A nanobody against an EfeO-type cupredoxin-like protein

The surface that this nanobody covered was made of strands and their neighbouring loops. It offered a group of glutamates, an exposed phenylalanine, and a largely uncharged stretch containing valine, proline and glycine. It belonged to an EfeO-type cupredoxin-like domain-containing protein from Pseudomonadota, of which the sequence here may be a single domain.

Target: MKRAWLMVLALGLASANVLAEELPVYRLELKDGKLNPARLQVAAGKKFKIELVNSGKTPVEFESTPLRKEKVLGPGADSFVVIQPLSPGEYKFFDEFHMATAQGVIVAK

Starting nanobody: QVQLQESGGGLVQAGGSLRLSCAASGTDFIVKFKGWYRQAPGKEREFVAAIVKKTIILYADSVKGRFTISRDNAKNTVYLQMNSLKPEDTAVYYCAVLARPRDDDEYYEYWGQGTQVTVSS

Predicted starting complex, target first:
Amino acid sequence: MKRAWLMVLALGLASANVLAEELPVYRLELKDGKLNPARLQVAAGKKFKIELVNSGKTPVEFESTPLRKEKVLGPGADSFVVIQPLSPGEYKFFDEFHMATAQGVIVAK
Amino acid sequence: QVQLQESGGGLVQAGGSLRLSCAASGTDFIVKFKGWYRQAPGKEREFVAAIVKKTIILYADSVKGRFTISRDNAKNTVYLQMNSLKPEDTAVYYCAVLARPRDDDEYYEYWGQGTQVTVSS
């Protein structure tokens, strides 16, 4: 009876380990030319997800030339991008609808 | 340089329809965005509708289901079909383009002169 219980616990832990390998998730709000945050720190060497939120009344864009990513969001929309593992460094991004104010950087460490 | 000319504004009763046109002229450009903004008296200019990167269509929540943006590339013209018009749609409507001249590294904003739309109750 005690040995069968231990095997059930081991199976449960193995299942939890599989589920614990989810992507790191970061949040970026774009609001009518304002970025929050403007400097986004991420872990180097790991694939990750950025959840994008347009809380404003105008179109916005997450665009990054070094990451080869662009995503357009209409007013009030949510979206996301998935980024392959980055070497340590800085990776510029911007919102082309609001170039004067919406310049940001992803900092991989 | 891009030059934009709006037309099709006017006076219409609530529930009516109008079709705005924006004709573009100028040398060859790479267009990122073309669309419509509007400004009512005493209010800030607000986004209405756009075509982004040739295929992405965006609308402000206040016009979704009532307004339709479209284009005719052969005529370099973008259209705004406005149905079920309400008094709160009364504004000057501006055509706007974000475009890069082919031999330039920079995108520029180009604006039309505006066309008045008045919706009476």

All structures were computed, and each mutation's effect was inferred from a prediction rather than measured. Residues are numbered sequentially along each chain, not by an antibody scheme.

In the starting complex, the binder's K32 (CDR1) and K53 (CDR2) faced the acidic group formed by target E61, E63, E70 and E96. Binder F33, V52 and I56 lay against target V72 or F97, while framework F47 and CDR2 L58 covered the loops around target P59 and P75. CDR3 met target E96 through L98 and Y107. Each candidate was made from the best design so far, called the baseline, and compared with it. All mutations were in the binder.

The first candidate was F33L/E106I. F33 rested on target F97, while E106 in CDR3 had no steady contact. With both mutations applied, predicted binding stayed flat, and the baseline was kept. L33 still met F97 and I106 made no lasting contact, suggesting that an aliphatic side chain could stand in for the ring.

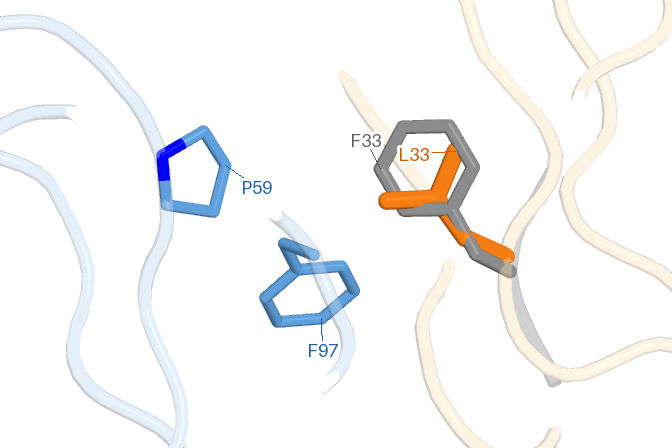
F33L beside target P59 and F97, with the old side chain in gray, the new one in orange and target residues in blue. These views use one predicted model apiece and draw its polar contacts as dashes; some don't hold up in repeat predictions, and the text doesn't count them.

P101D/R102S altered two CDR3 residues that had no steady hold on the target. According to the model, the pair likely diminished binding. The nanobody could no longer be placed with confidence. Direct contacts did not explain this, though a change in loop shape or a more negative charge near an acidic surface might.

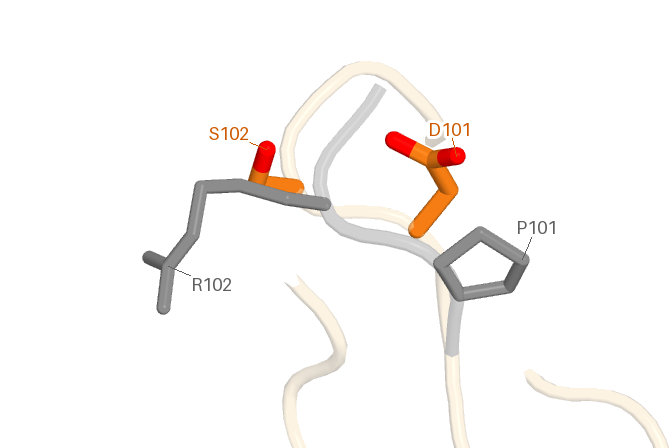
P101D/R102S, with no target residue near enough to draw.

K32E/L58M replaced the lysine that formed salt bridges with target E61, E63, E70 and E96, and the leucine lying on target P59 and G74. Against the baseline, its predicted binding was judged worse. No reliable arrangement emerged. A glutamate among glutamates would be expected to repel, but the two mutations could not be separated here.

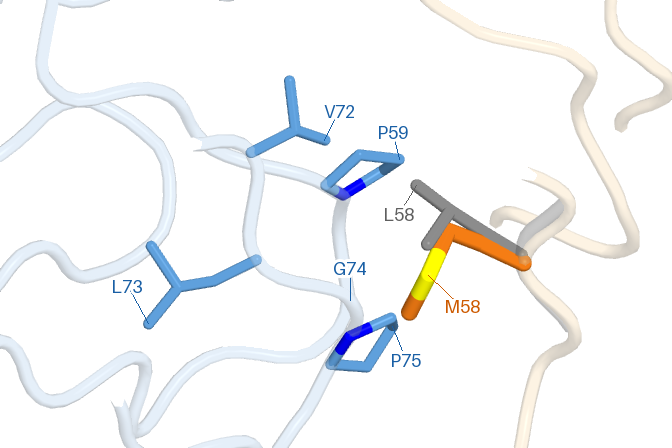
L58M, overlaid on the earlier pose, with target P59, V72, G74 and P75.

L58M was then tried alone, changing only the residue over target P59 and G74. Here modelled binding got worse, and the binder's position was again uncertain. Methionine is hydrophobic like leucine but longer, unbranched and more flexible, so this patch probably selected for shape as well as nonpolar character.

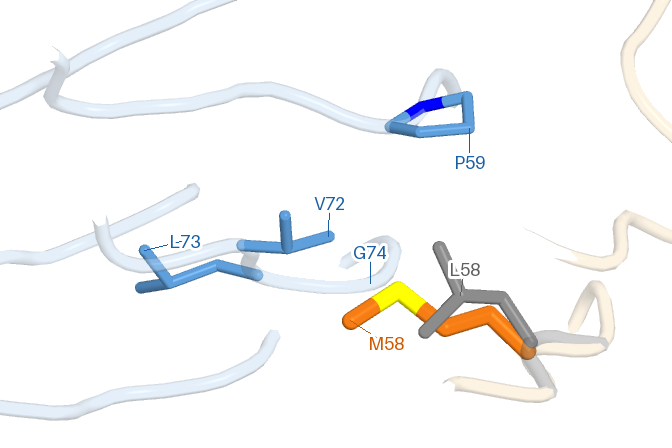
L58M, superposed on the earlier pose, near target P59, V72 and G74.

I56V/Y107D shortened the CDR2 residue touching target V72 and replaced the tyrosine resting on target E96. Introduced together, they compromised the predicted affinity. The complex had no dependable geometry. Aspartate may have been repelled by E96, or valine may have covered V72 less well.

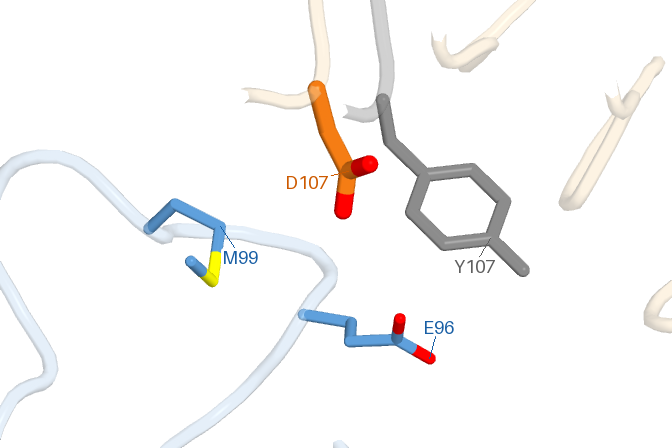
Y107D with target E96 and M99.

L58N/L98I changed the leucine over target P59 and G74 and the one against target E96. With these applied, contact with the target was expected to weaken. The model settled on no clear binding mode. Polar asparagine seemed a poor partner for a proline ring, although isoleucine's different branching at 98 may also have mattered.

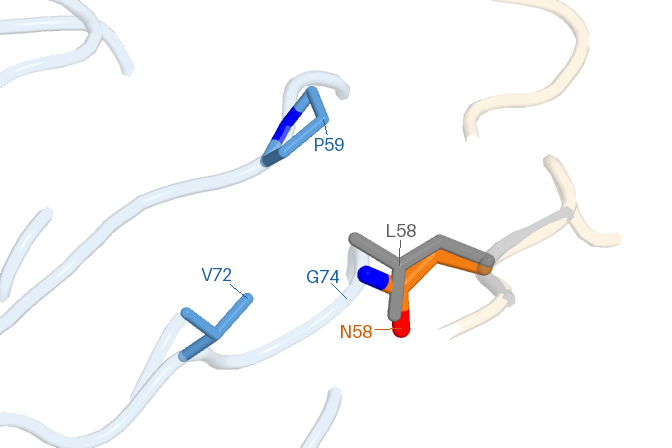
L58N, laid onto the earlier pose, with target P59, V72 and G74.

V52T/Y59F involved two CDR2 residues: V52 sat against target V72 and F97, and Y59 only grazed target P75. With both in place, computed binding stayed level, and neither was retained. T52 merely brushed F97, and F59 remained marginal at P75. Binder K53 lost its salt bridge to E61 and L58 its contact with G74, but binder K54 paired with E70, perhaps in compensation.

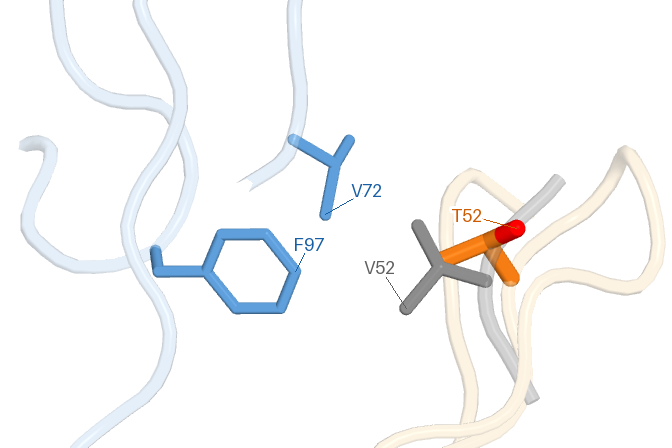
V52T between target V72 and F97.

K32S/L58N removed both the positive charge facing the target's glutamates and the leucine on target P59 and G74. The model indicated that this likely reduced binding. It found no convincing placement. Serine cannot form salt bridges, but the change at 58 might have been enough by itself.

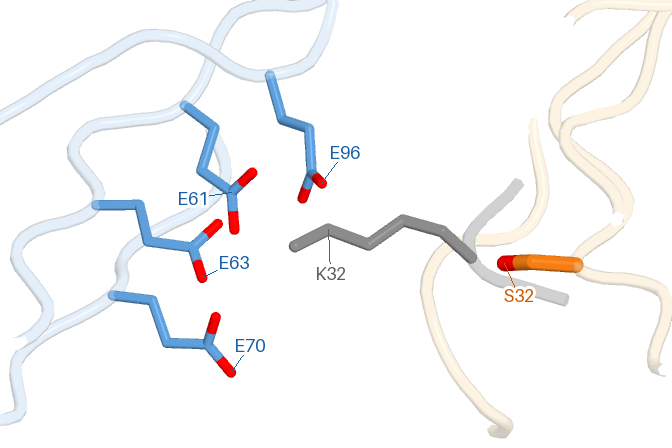
K32S, overlaid on the earlier pose, facing target E61, E63, E70 and E96.

L58E/L98E put glutamates in place of the leucines touching target P59 and G74 and target E96, respectively. Compared with the baseline, its predicted binding was rated worse. The docking was unresolved. Plausibly, one carboxylate was costly to bury against a nonpolar patch and the other was repelled by E96.

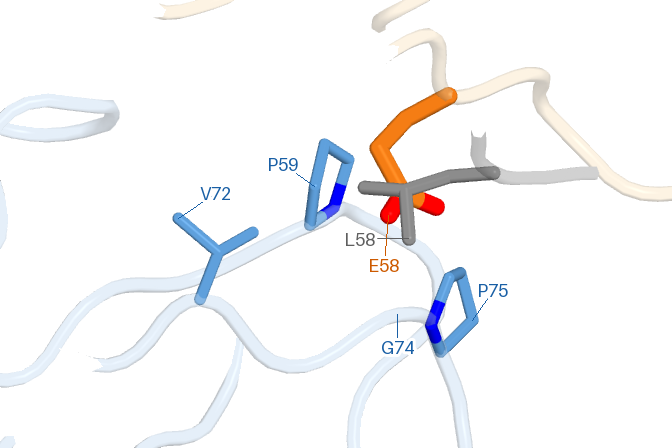
L58E with target P59, V72, G74 and P75.

K32E/V52I reversed the charge amid the target's glutamates and enlarged the valine against target V72 and F97. For this pair, modelled binding got worse, with no trustworthy pose. L58 was intact this time, which made charge repulsion at 32 a stronger suspect, though crowding by I52 could not be excluded.

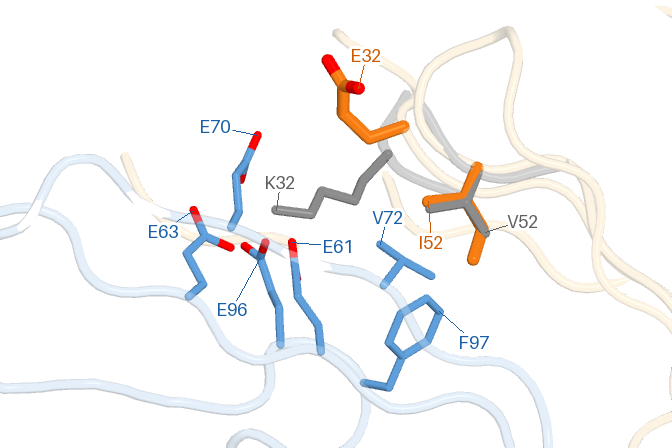
K32E/V52I, superposed on the earlier pose, with target E61, E63, E70, V72, E96 and F97.

V52T alone added a hydroxyl, at nearly constant size, to the position against target V72 and F97. Introduced into the binder, it conserved the predicted affinity and was not adopted. The pose shifted, leaving T52 only skimming F97. Binder K32 and K53 let go of E61, and L58 of G74, while binder K54 gained a salt bridge to E70 and L98 reached target M99. The interface apparently traded contacts at little net cost.

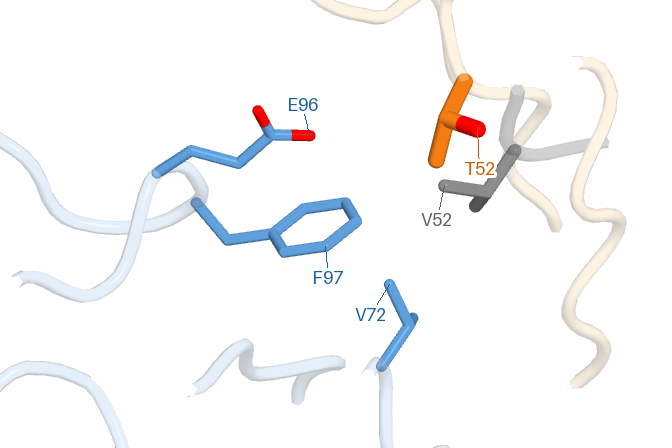
V52T with target V72, E96 and F97.

E106I/Y107S changed adjacent CDR3 residues, of which only Y107 steadily touched the target, at E96. With these applied, contact was predicted to strengthen, and the candidate became the baseline. S107 formed a hydrogen bond to E96, while I106 stayed out of contact. Binder K53 gained a salt bridge to E63 as K32 lost those to E61 and E63. A small hydrogen-bond donor may have suited E96 better than a bulky ring, and losing an acidic residue may also have helped.

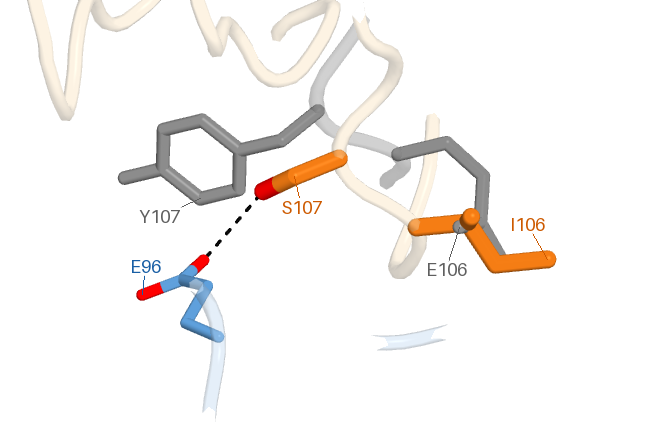
E106I/Y107S near target E96.

F33L was next made by itself on the new baseline, exchanging the ring that lay on target F97. With leucine there, predicted binding held steady, so the baseline stood. L33 kept the contact with F97, which evidently did not require an aromatic partner.

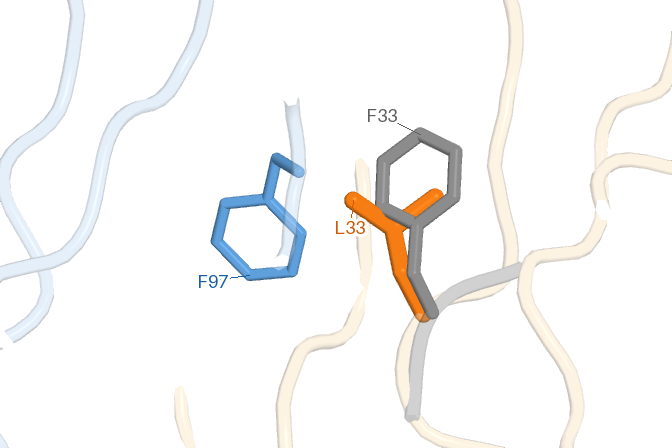
F33L against target F97.

K53D reversed a charge that was paired with target E61, E63 and E70. By the model's account it likely had no effect on binding, and it was not carried forward. D53 lay near the like charges of E61 and E70, normally an unfavorable arrangement. However, binder K32 picked up salt bridges to both, so the neighbouring lysine may have offset the loss.

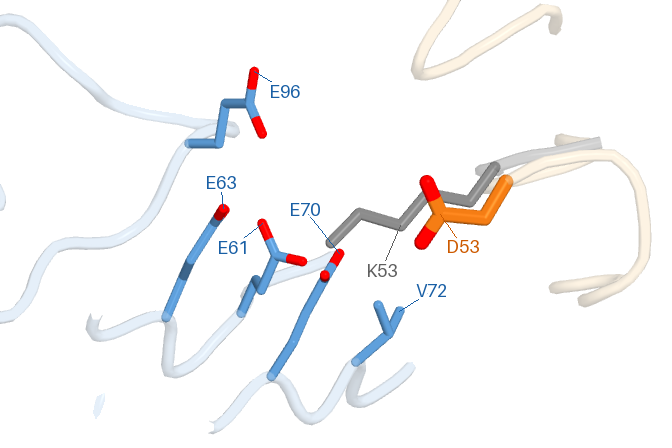
K53D with target E61, E63, E70, V72 and E96.

F33L/L58K changed the residues lying on target F97 and on target P59 and G74. Set against the baseline, its predicted binding was judged far worse. No credible pose remained. Since F33L alone had been neutral, L58K was the probable cause: a long, charged side chain would fit this patch poorly, however acidic the target was elsewhere.

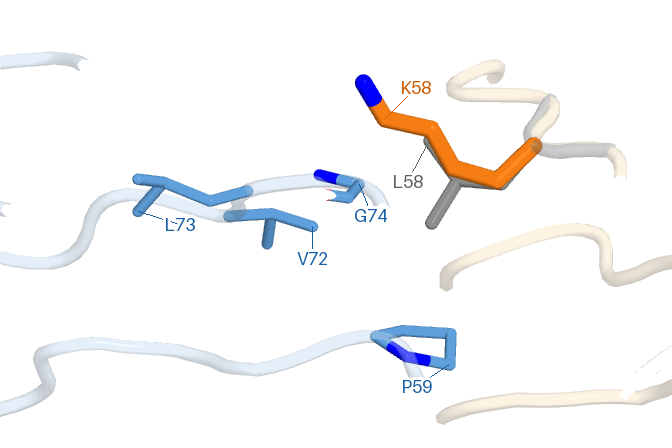
L58K, laid onto the earlier pose, with target P59, V72 and G74.

K32Y/L58Y placed tyrosines at the lysine paired with target E96 and the leucine over target P59 and G74. In this case computed binding got much worse, and the binder's orientation became uncertain. A lost salt bridge and excess bulk at 58 were both plausible causes.

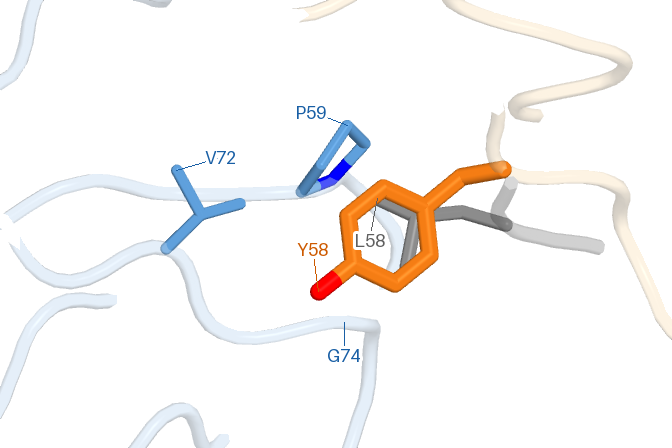
L58Y near target P59, V72 and G74.

I30P/F33L combined a CDR1 position that had no steady contact with the one resting on target F97. Introduced together, they improved the predicted affinity and formed the new baseline. Neither P30 nor L33 touched the target consistently, but binder R100 gained a salt bridge to E96, while K53 lost its bridge to E63. F33L alone had made no difference on the same baseline, which pointed to the proline, perhaps acting by restricting the shape of CDR1.

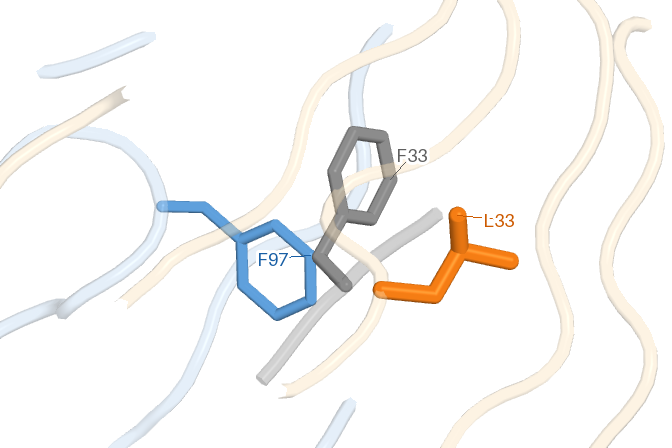
F33L with target F97.

Y108I replaced a CDR3 tyrosine that had no lasting contact with the target. With it applied, the interaction was expected to strengthen, and it joined the baseline. I108 made no steady contact either, but binder K53 added salt bridges to E63 and E96, and the hydrogen bond from S107 moved to the backbone of E96. The benefit was presumably indirect, through the way CDR3 settled.

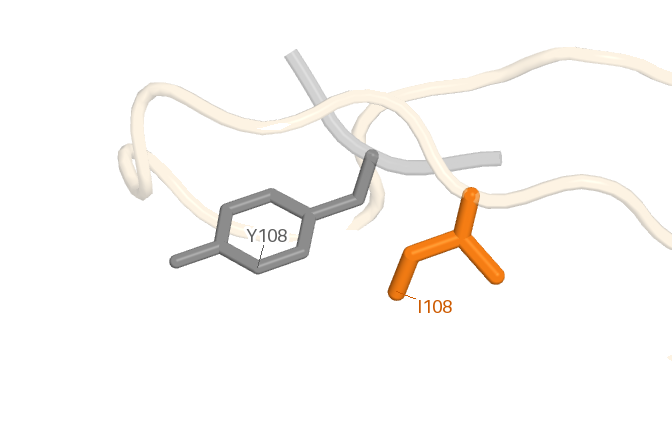
Y108I, with no target residue close enough to show.

I57K/L98V changed a CDR2 residue without steady contact and shortened the leucine that by then lay on target F97. With both applied, predicted binding fell sharply. The pose shifted, with V98 against E96 and K57 still out of contact. Binder L33 lost a contact it had regained with F97, and K53 lost E61 and E63, although K32 bridged to E61, E63 and E70. The added salt bridges apparently could not make up for poorer packing on F97, but neither mutation was tested alone.

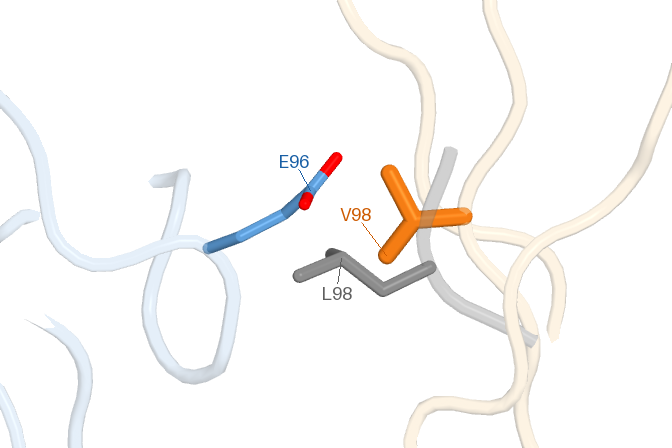
L98V near target E96, with the old binder laid onto the new pose.

The best design overall carried I30P/F33L/E106I/Y107S/Y108I. Its predicted binding was far better than that of the starting nanobody, and its modelled interface was moderately confident.

Final nanobody: QVQLQESGGGLVQAGGSLRLSCAASGTDFPVKLKGWYRQAPGKEREFVAAIVKKTIILYADSVKGRFTISRDNAKNTVYLQMNSLKPEDTAVYYCAVLARPRDDDISIEYWGQGTQVTVSS

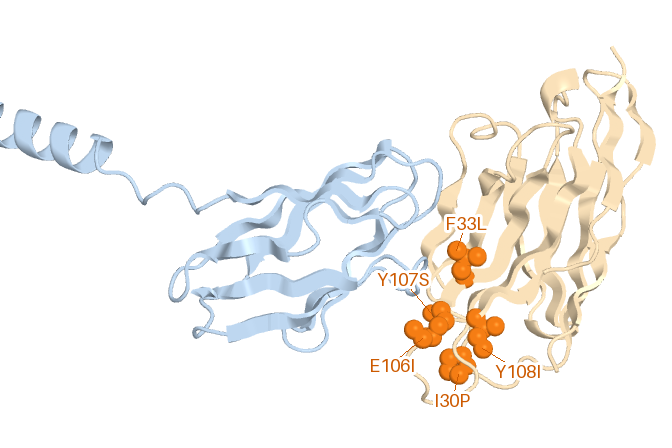
The final complex, with the target in pale blue, the binder in pale orange and the mutated side chains as orange spheres.

The predictions favored a binder that met the target's acidic group with positive side chains and its nonpolar patches with closely fitting hydrophobic ones. Binder K32 and R100 paired with E96, and K53 spanned E61, E63, E70 and E96, although its charge could be reversed without predicted loss while K32 was present. A small serine at 107 suited the backbone of E96. Leucine at 58 was the clearest preference, lying on P59 and G74 beside F47, which covered T58, P59 and P75. Binder V52 and I56 covered V72, while L33, V52 and L98 met F97, with some latitude at 33 and 52. Proline at 30 and isoleucine at 108 were favored without direct contact.

The predictions argued against replacing L58, even with methionine. They also discouraged replacing K32 or L98 and adding acidic residues to CDR3, though that evidence came only from paired mutations.